Mutating a two-helix minibinder against ribosomal protein L7ae

The starting design was a 63-residue minibinder that laid two helices against the 50S ribosomal protein L7ae from a Bacillota bacterium. Every structure and outcome here is a prediction, with no measured affinity behind it.

Target sequence: MKRGLSLLGFAQKAGKVVSGQIGCERAIKKKRAQLVLIAGDATPNTRELFVGLCCRHAVPYRIWGRKEDLGRAIGKTPRAAVAILDRQFASRLQSLIDDFNNPGERLEEDLWR

Starting binder: NPLSEEEFSDFLDAILDSIERQMERFFRENGLSRRAKRALRRAYREIREAFVEGVYEEWLAAQ

Predicted complex (target, then binder):
Amino acid sequence: MKRGLSLLGFAQKAGKVVSGQIGCERAIKKKRAQLVLIAGDATPNTRELFVGLCCRHAVPYRIWGRKEDLGRAIGKTPRAAVAILDRQFASRLQSLIDDFNNPGERLEEDLWR
Amino acid sequence: NPLSEEEFSDFLDAILDSIERQMERFFRENGLSRRAKRALRRAYREIREAFVEGVYEEWLAAQ
């Protein structure tokens, strides 16, 4: 958790992060998002919205962190969703999250079909 | 309109988040069926999408 949030903060400082429902939705639709983080305490609507968008646009996503943690990591108010715009940051962050959570991440994405 | 794109997006996010929290609170307090909650969430998402697109276009036109 702590290392992933620190990396998220670095990505934000590099200008490679957008956040919030509107920002992330636009980034996904414009094919700029390389990874989407959805807070674990997001509302059911927000979670369903982003899972659906990510699946339709073939964008990897992870349900990880809390709104307060994600917001604090990027110097903003609580954020239900954050999108990583850079492939290298996205890959590194995805690896950190997968090491923390568990193997089988790709099978979870398939379960939404 | 003097708001930046980010400030406008943050404003809309806050409004949508408040609506969604109130909607979920209503579901919890009134014991709506799983089917009813799913239908209302779907209806909200459709209205939300049209609303956000329309408001964002009006904001862009005012720049």
């Amino acid at each position: 958790m702590k290392r992933g949030l620190s990396l998220l903060g670095f990505a934000q400082k590099a200008g490679k992060v957008v956040s919030g429902q509107i920002g992330c939705e636009r980034a996904i639709k414009k094919k700029r998002a390389q990874l989407v983080l959805i807070a674990g305490d997001a509302t059911p609507n927000t979670r369903e919205l982003f899972v659906g968008l990510c699946c339709r646009h073939a964008v990897p996503y992870r349900i990880w962190g809390r709104k307060e943690d994600l917001g604090r990591a990027i110097g903003k108010t609580p954020r239900a969703a954050v999108a990583i715009l850079d492939r290298q940051f996205a890959s590194r962050l995805q690896s950190l999250i997968d090491d923390f959570n568990n193997p089988g991440e790709r099978l979870e994405e398939d379960l939404w079909r | 309109n003097p708001l930046s794109e980010e400030e406008f997006s943050d404003f809309l996010d806050a409004i949508l988040d408040s609506i969604e929290r109130q909607m979920e609170r209503f579901f919890r307090e009134n014991g709506l069926s799983r089917r009813a909650k799913r239908a209302l969430r779907r209806a909200y998402r459709e209205i939300r999408e049209a609303f956000v697109e329309g408001v964002y276009e009006e904001w862009l036109a005012a720049q």

On the binder's first helix, D13 hydrogen-bonded to the backbone of target Q21 and I22, and E20 to target Q21, T43, N45 and T46. On the second, R48 reached target Q21 and E25. Both helices gathered around target I22, and further salt bridges engaged target R26, K29, E48, K76 and R79. Each step mutated the running best, initially this design, so mutated positions always belong to the binder.

1. With E to I at position 20, E to M at 24 and Y to L at 44, the design ranked worse. The original residues had packed against target P44 and N45, and the variant could not be placed reliably. Isoleucine cannot supply E20's hydrogen bonds, a plausible cost, though the mutations were not tested separately.

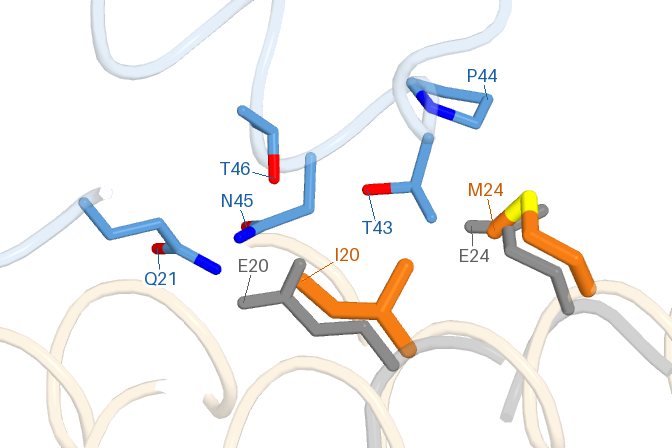
E to I at 20 and E to M at 24, overlaid on the earlier pose, with old side chains gray, new ones orange and target Q21, T43, P44, N45 and T46 blue. In every panel, a dashed line is a polar contact in that particular model; only those that persist from model to model count as bonds in the text.

2. D to E at position 17, L to I at 40 and V to I at 52 strengthened the modelled interaction, and all were kept. Like the valine, I52 rested against target I22, perhaps covering it better with its extra carbon. Binder E17 only grazed the target, and I40 made no lasting contact. Meanwhile, target R26 switched its salt bridge from binder E5 to E57, and binder S9 and D13 stopped packing against target I22.

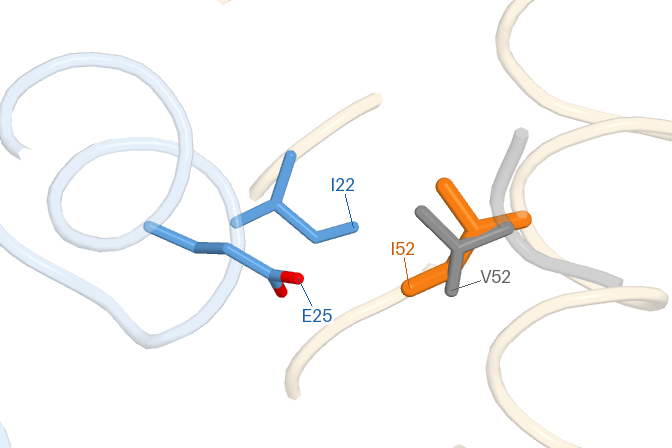
V to I at 52, with target I22 and E25.

3. R to K at position 48 ranked far worse. The arginine had hydrogen-bonded to target Q21 and paired with target E25, and lysine gave no dependable pose. Charge was preserved, so arginine's reach and multiple hydrogen-bond donors probably mattered.

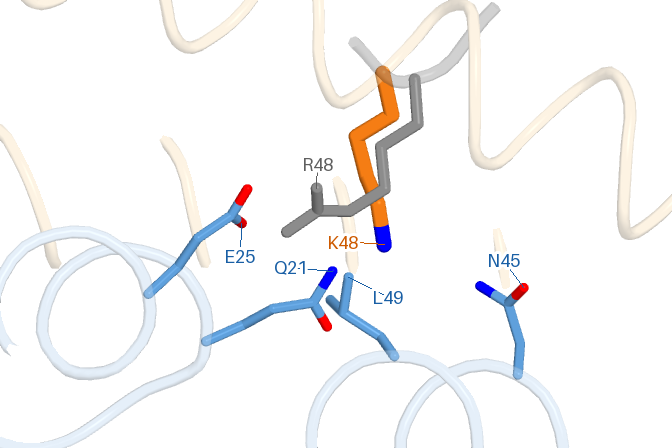
R to K at 48, among target Q21, E25, N45 and L49.

4. After L to T at position 12, R to V at 41 and R to M at 48, the modelled interaction got much weaker. No clear pose emerged. L12 had packed against target I22, and R41 against target P44. Either may have been missed, but step 3 suggests that losing R48 was enough.

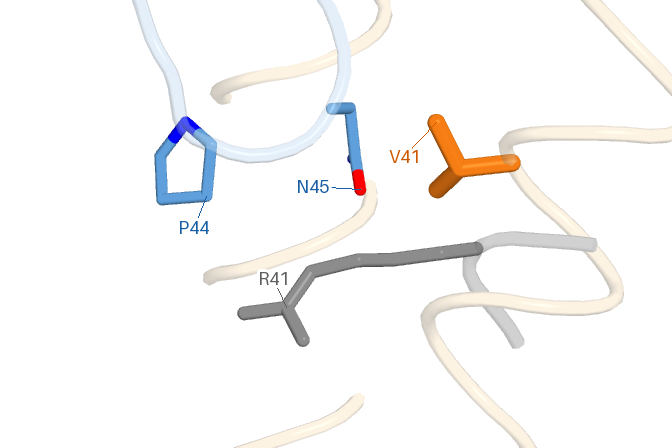
R to V at 41, beside target P44 and N45.

5. D to N at position 13 ranked far worse, leaving the binder's placement uncertain. The aspartate had nestled against target G20 and Q21 and hydrogen-bonded to the backbone of target Q21 and I22. Asparagine is similar in size but neutral, and trades an acceptor for a donor, which probably suited those backbone NH groups poorly.

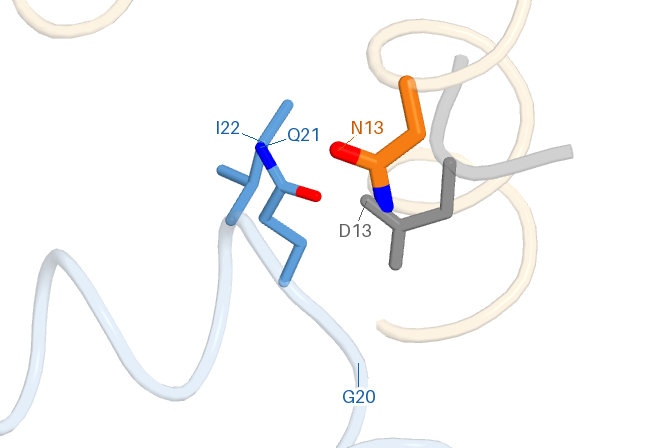
D to N at 13, with target G20, Q21 and I22.

6. Combining D to N at position 10 with E to M at both 49 and 57 greatly weakened the modelled interaction, and no settled pose remained. D10 had paired with target R79 and E57 with target R26, while E49 brushed target K29. Removing three acids opposite basic residues likely sacrificed electrostatic attraction.

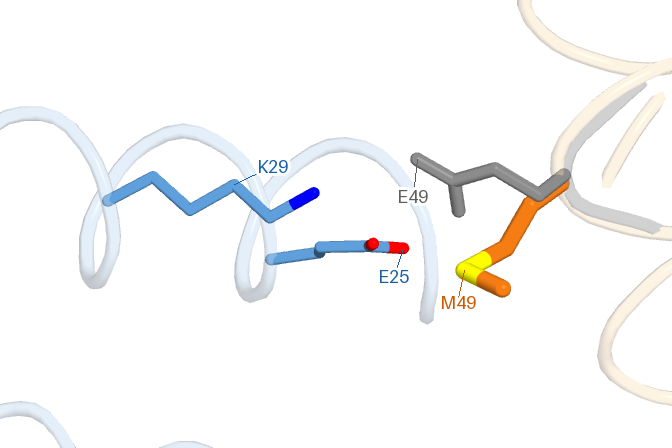
E to M at 49, overlaid on the earlier pose, with target E25 and K29.

7. D to A at position 13 ranked far worse, with no trustworthy pose. Alanine's methyl group cannot hydrogen-bond to the target backbone at Q21 and I22. Together with step 5, this pointed to a need for the carboxylate itself.

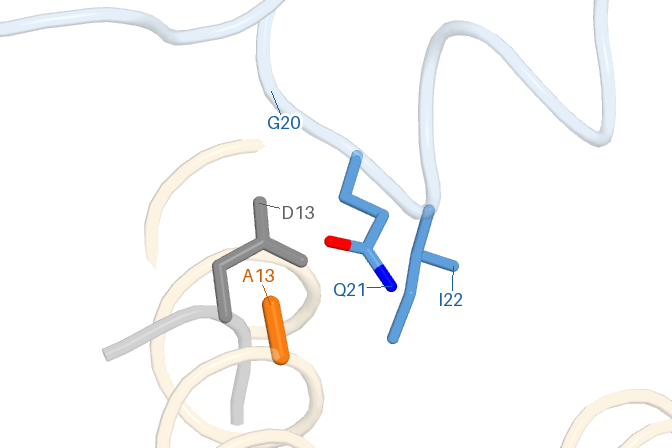
D to A at 13, with target G20, Q21 and I22.

8. L to I at position 16, E to D at 24 and L to M at 60 ranked worse. Position 16 still skimmed target Q21, but the shorter D24 no longer reached target P44, and M60 lost a faint touch on target R26. Binder E20 and R45 also lost packing against target T43 and N45 respectively, suggesting a looser fit along that stretch.

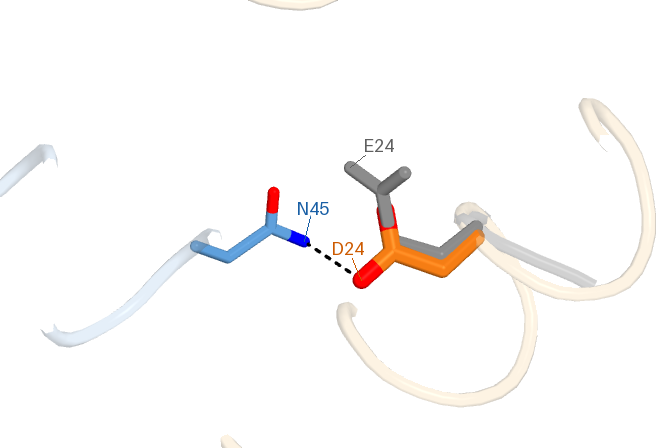
E to D at 24 near target N45, with the old binder overlaid on the new pose.

9. The next step, D to G at position 10, L to V at 16 and Y to F at 56, weakened the modelled interaction. F56 still lay against target I22 and R26, and V16 still grazed target Q21. Glycine, which tends to destabilize helices, gave up the salt bridge to target R79, making it the likeliest culprit. Contacts with target T43 and P44 also slipped.

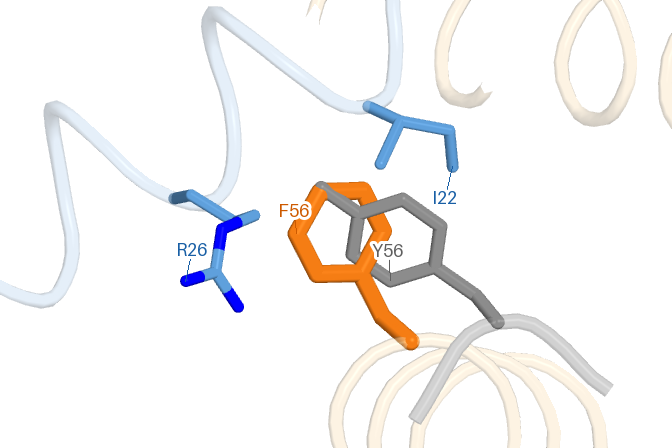
Y to F at 56, beside target I22 and R26.

10. S to Q at position 9 ranked better and joined the running best. Serine had only brushed target I22 and G23, whereas glutamine packed against I22. Its longer side chain probably helped bury that hydrophobic residue, even as binder E20 lost its packing against target T43.

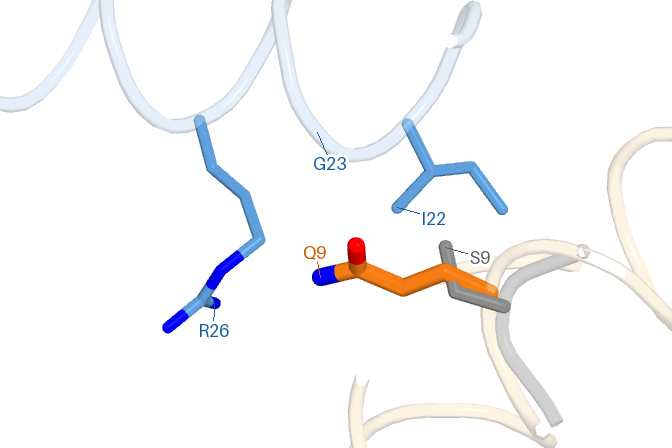
S to Q at 9, with target I22, G23 and R26.

11. Y to I at position 56 made the modelled interaction far weaker, and the pose became unreliable. Tyrosine had both leaned on target R26 and hydrogen-bonded to it. A short, branched side chain with no ring or hydroxyl presumably could not stand in.

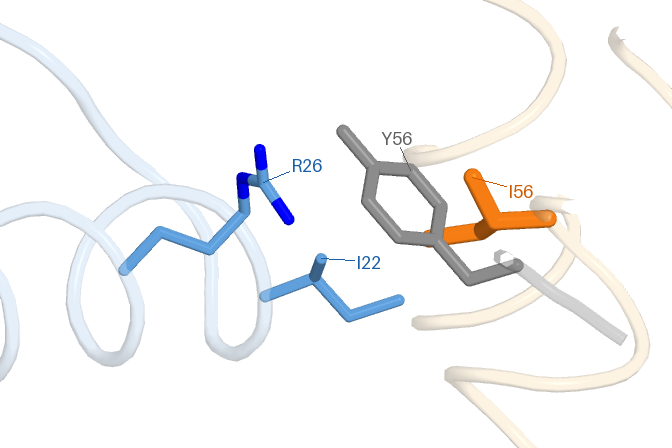
Y to I at 56, beside target I22 and R26.

12. Q to E at position 9 ranked worse. Yet glutamate kept the packing against target I22 and added a salt bridge to target R26, while binder E17 gained one to target K67. Binder R41 did leave target P44, and binder R21 approached the like-charged K67, but the contacts offered no clear explanation.

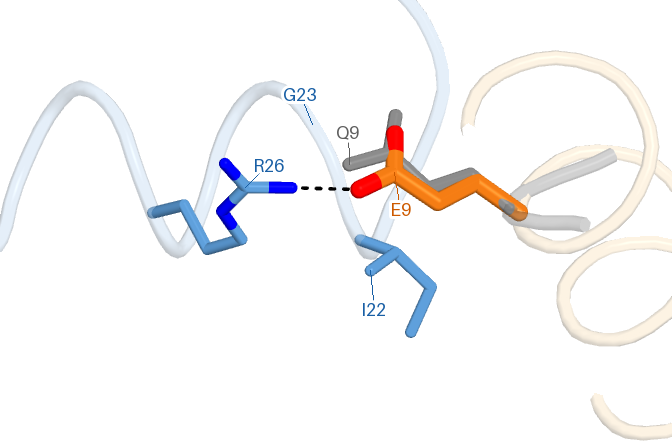
Q to E at 9, with target I22, G23 and R26.

13. With E to R at position 6, the modelled interaction got weaker. Glutamate had formed a salt bridge with target K76. Arginine, carrying the same charge as that lysine, found no lasting partner, so the lost pairing was the likely cost.

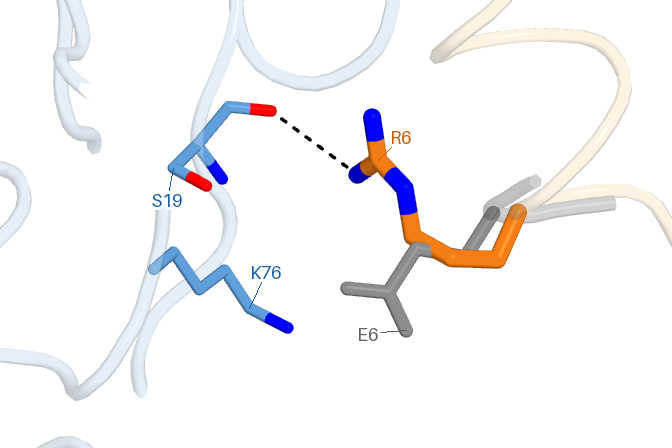
E to R at 6, near target S19 and K76.

14. E to D at position 6, D to Y at 10 and R to L at 48 ranked far worse and yielded no convincing pose. The old residues had formed salt bridges with target K76, R79 and E25 respectively. As in step 4, replacing R48 could alone account for the drop.

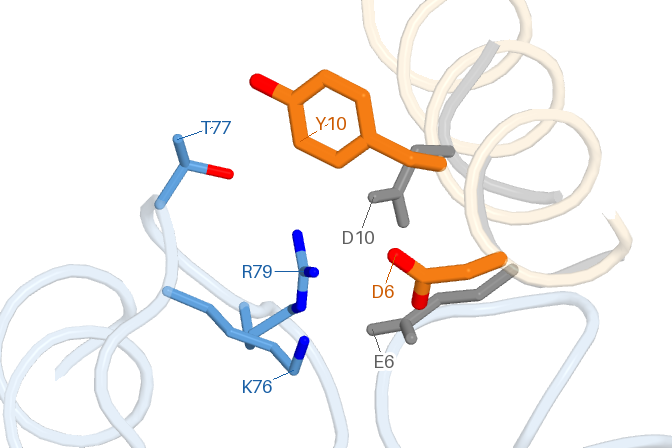
E to D at 6 and D to Y at 10, overlaid on the earlier pose, with target K76, T77 and R79.

15. K to R at position 37 strengthened the modelled interaction and was carried forward. Neither residue held a contact with the target. However, binder R41, one helical turn away, gained a salt bridge to target E48, so the benefit may have been indirect.

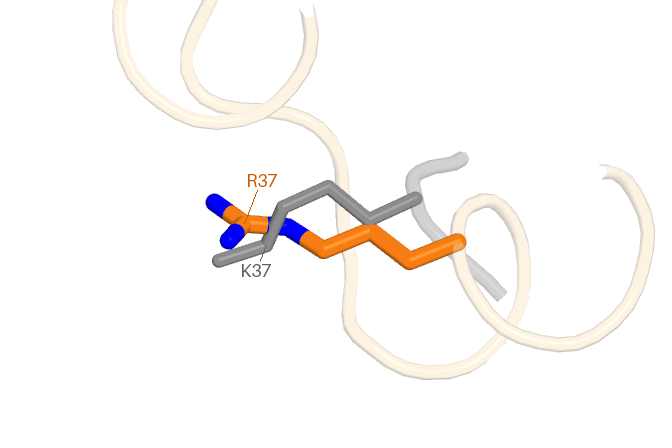
K to R at 37, with no target residue near enough to draw.

16. S to G at position 18 and A to E at 36 ranked better, and both entered the running best. Neither position engaged the target before or after, so the contacts left this gain unexplained.

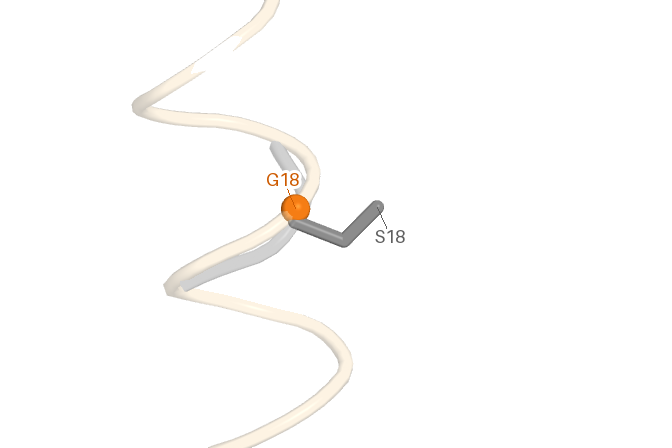
S to G at 18, with no target residue near enough to draw.

17. D to E at position 10, R to E at 21 and R to A at 38 ranked worse. E10 preserved the salt bridge to target R79, position 21 stayed clear of the target, and A38 lost a glancing contact with target E48. Binder M23 gained packing against target N45, but binder E20 lost its hydrogen bond to target T43, possibly a poor trade.

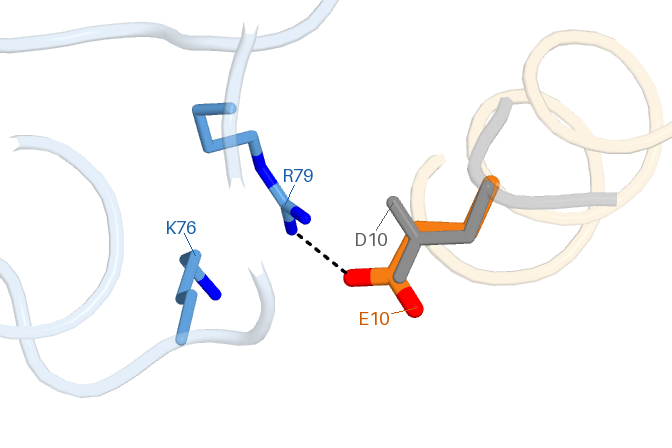
D to E at 10, near target K76 and R79.

18. E to Y at position 6 weakened the modelled interaction. The salt bridge to target K76 disappeared, and the ring found no stable contact in its place. Since arginine had also ranked worse here, the negative charge seemed to be what counted.

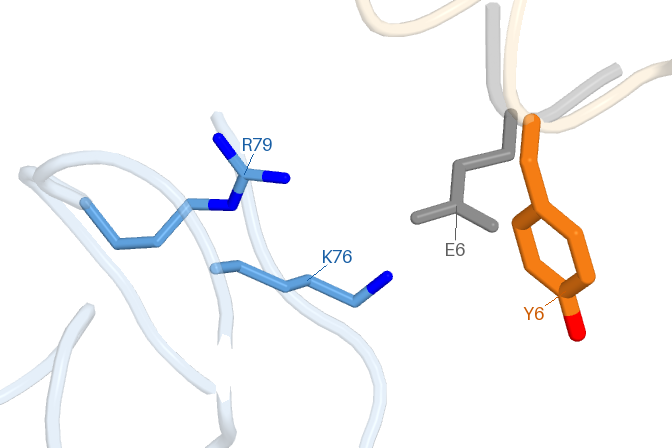
E to Y at 6, near target K76 and R79.

The overall best came from step 16, with a confidently predicted interface, and ranked far better than the start. It carried S to Q at 9, D to E at 17, S to G at 18, A to E at 36, K to R at 37, L to I at 40 and V to I at 52.

Final binder: NPLSEEEFQDFLDAILEGIERQMERFFRENGLSRRERRAIRRAYREIREAFIEGVYEEWLAAQ

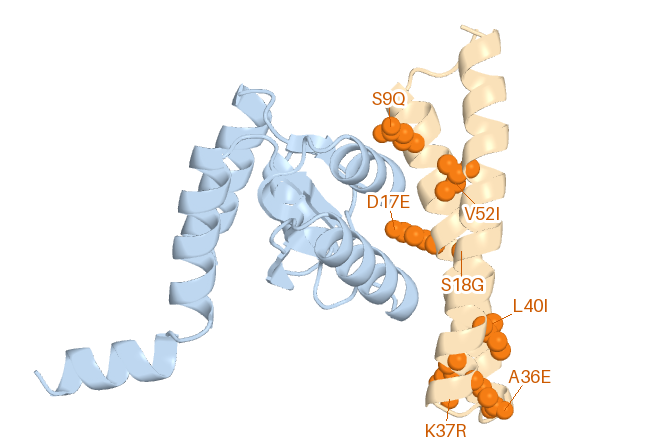
The final complex, with the target pale blue, the binder pale orange and side chains that differ from the start as orange spheres.

Against this target, the predictions favor three binder side chains most clearly: aspartate at 13 for the backbone of target Q21 and I22, arginine at 48 for target Q21 and E25, and an aromatic ring at 56, tyrosine in the best design, for target R26. They also favor surrounding target I22, here with binder Q9, L12, L16 and I52, and placing an acid at 6 opposite target K76. With evidence only from combined mutations, they lean toward an acid at 10 for target R79 and glutamates at 20 and 24 along target T43 to T46.

They argue against neutralizing or reversing those acids, and against trusting near matches such as asparagine at 13 or lysine at 48. Nor do they reward every added salt bridge: at position 9, neutral glutamine ranked above glutamate.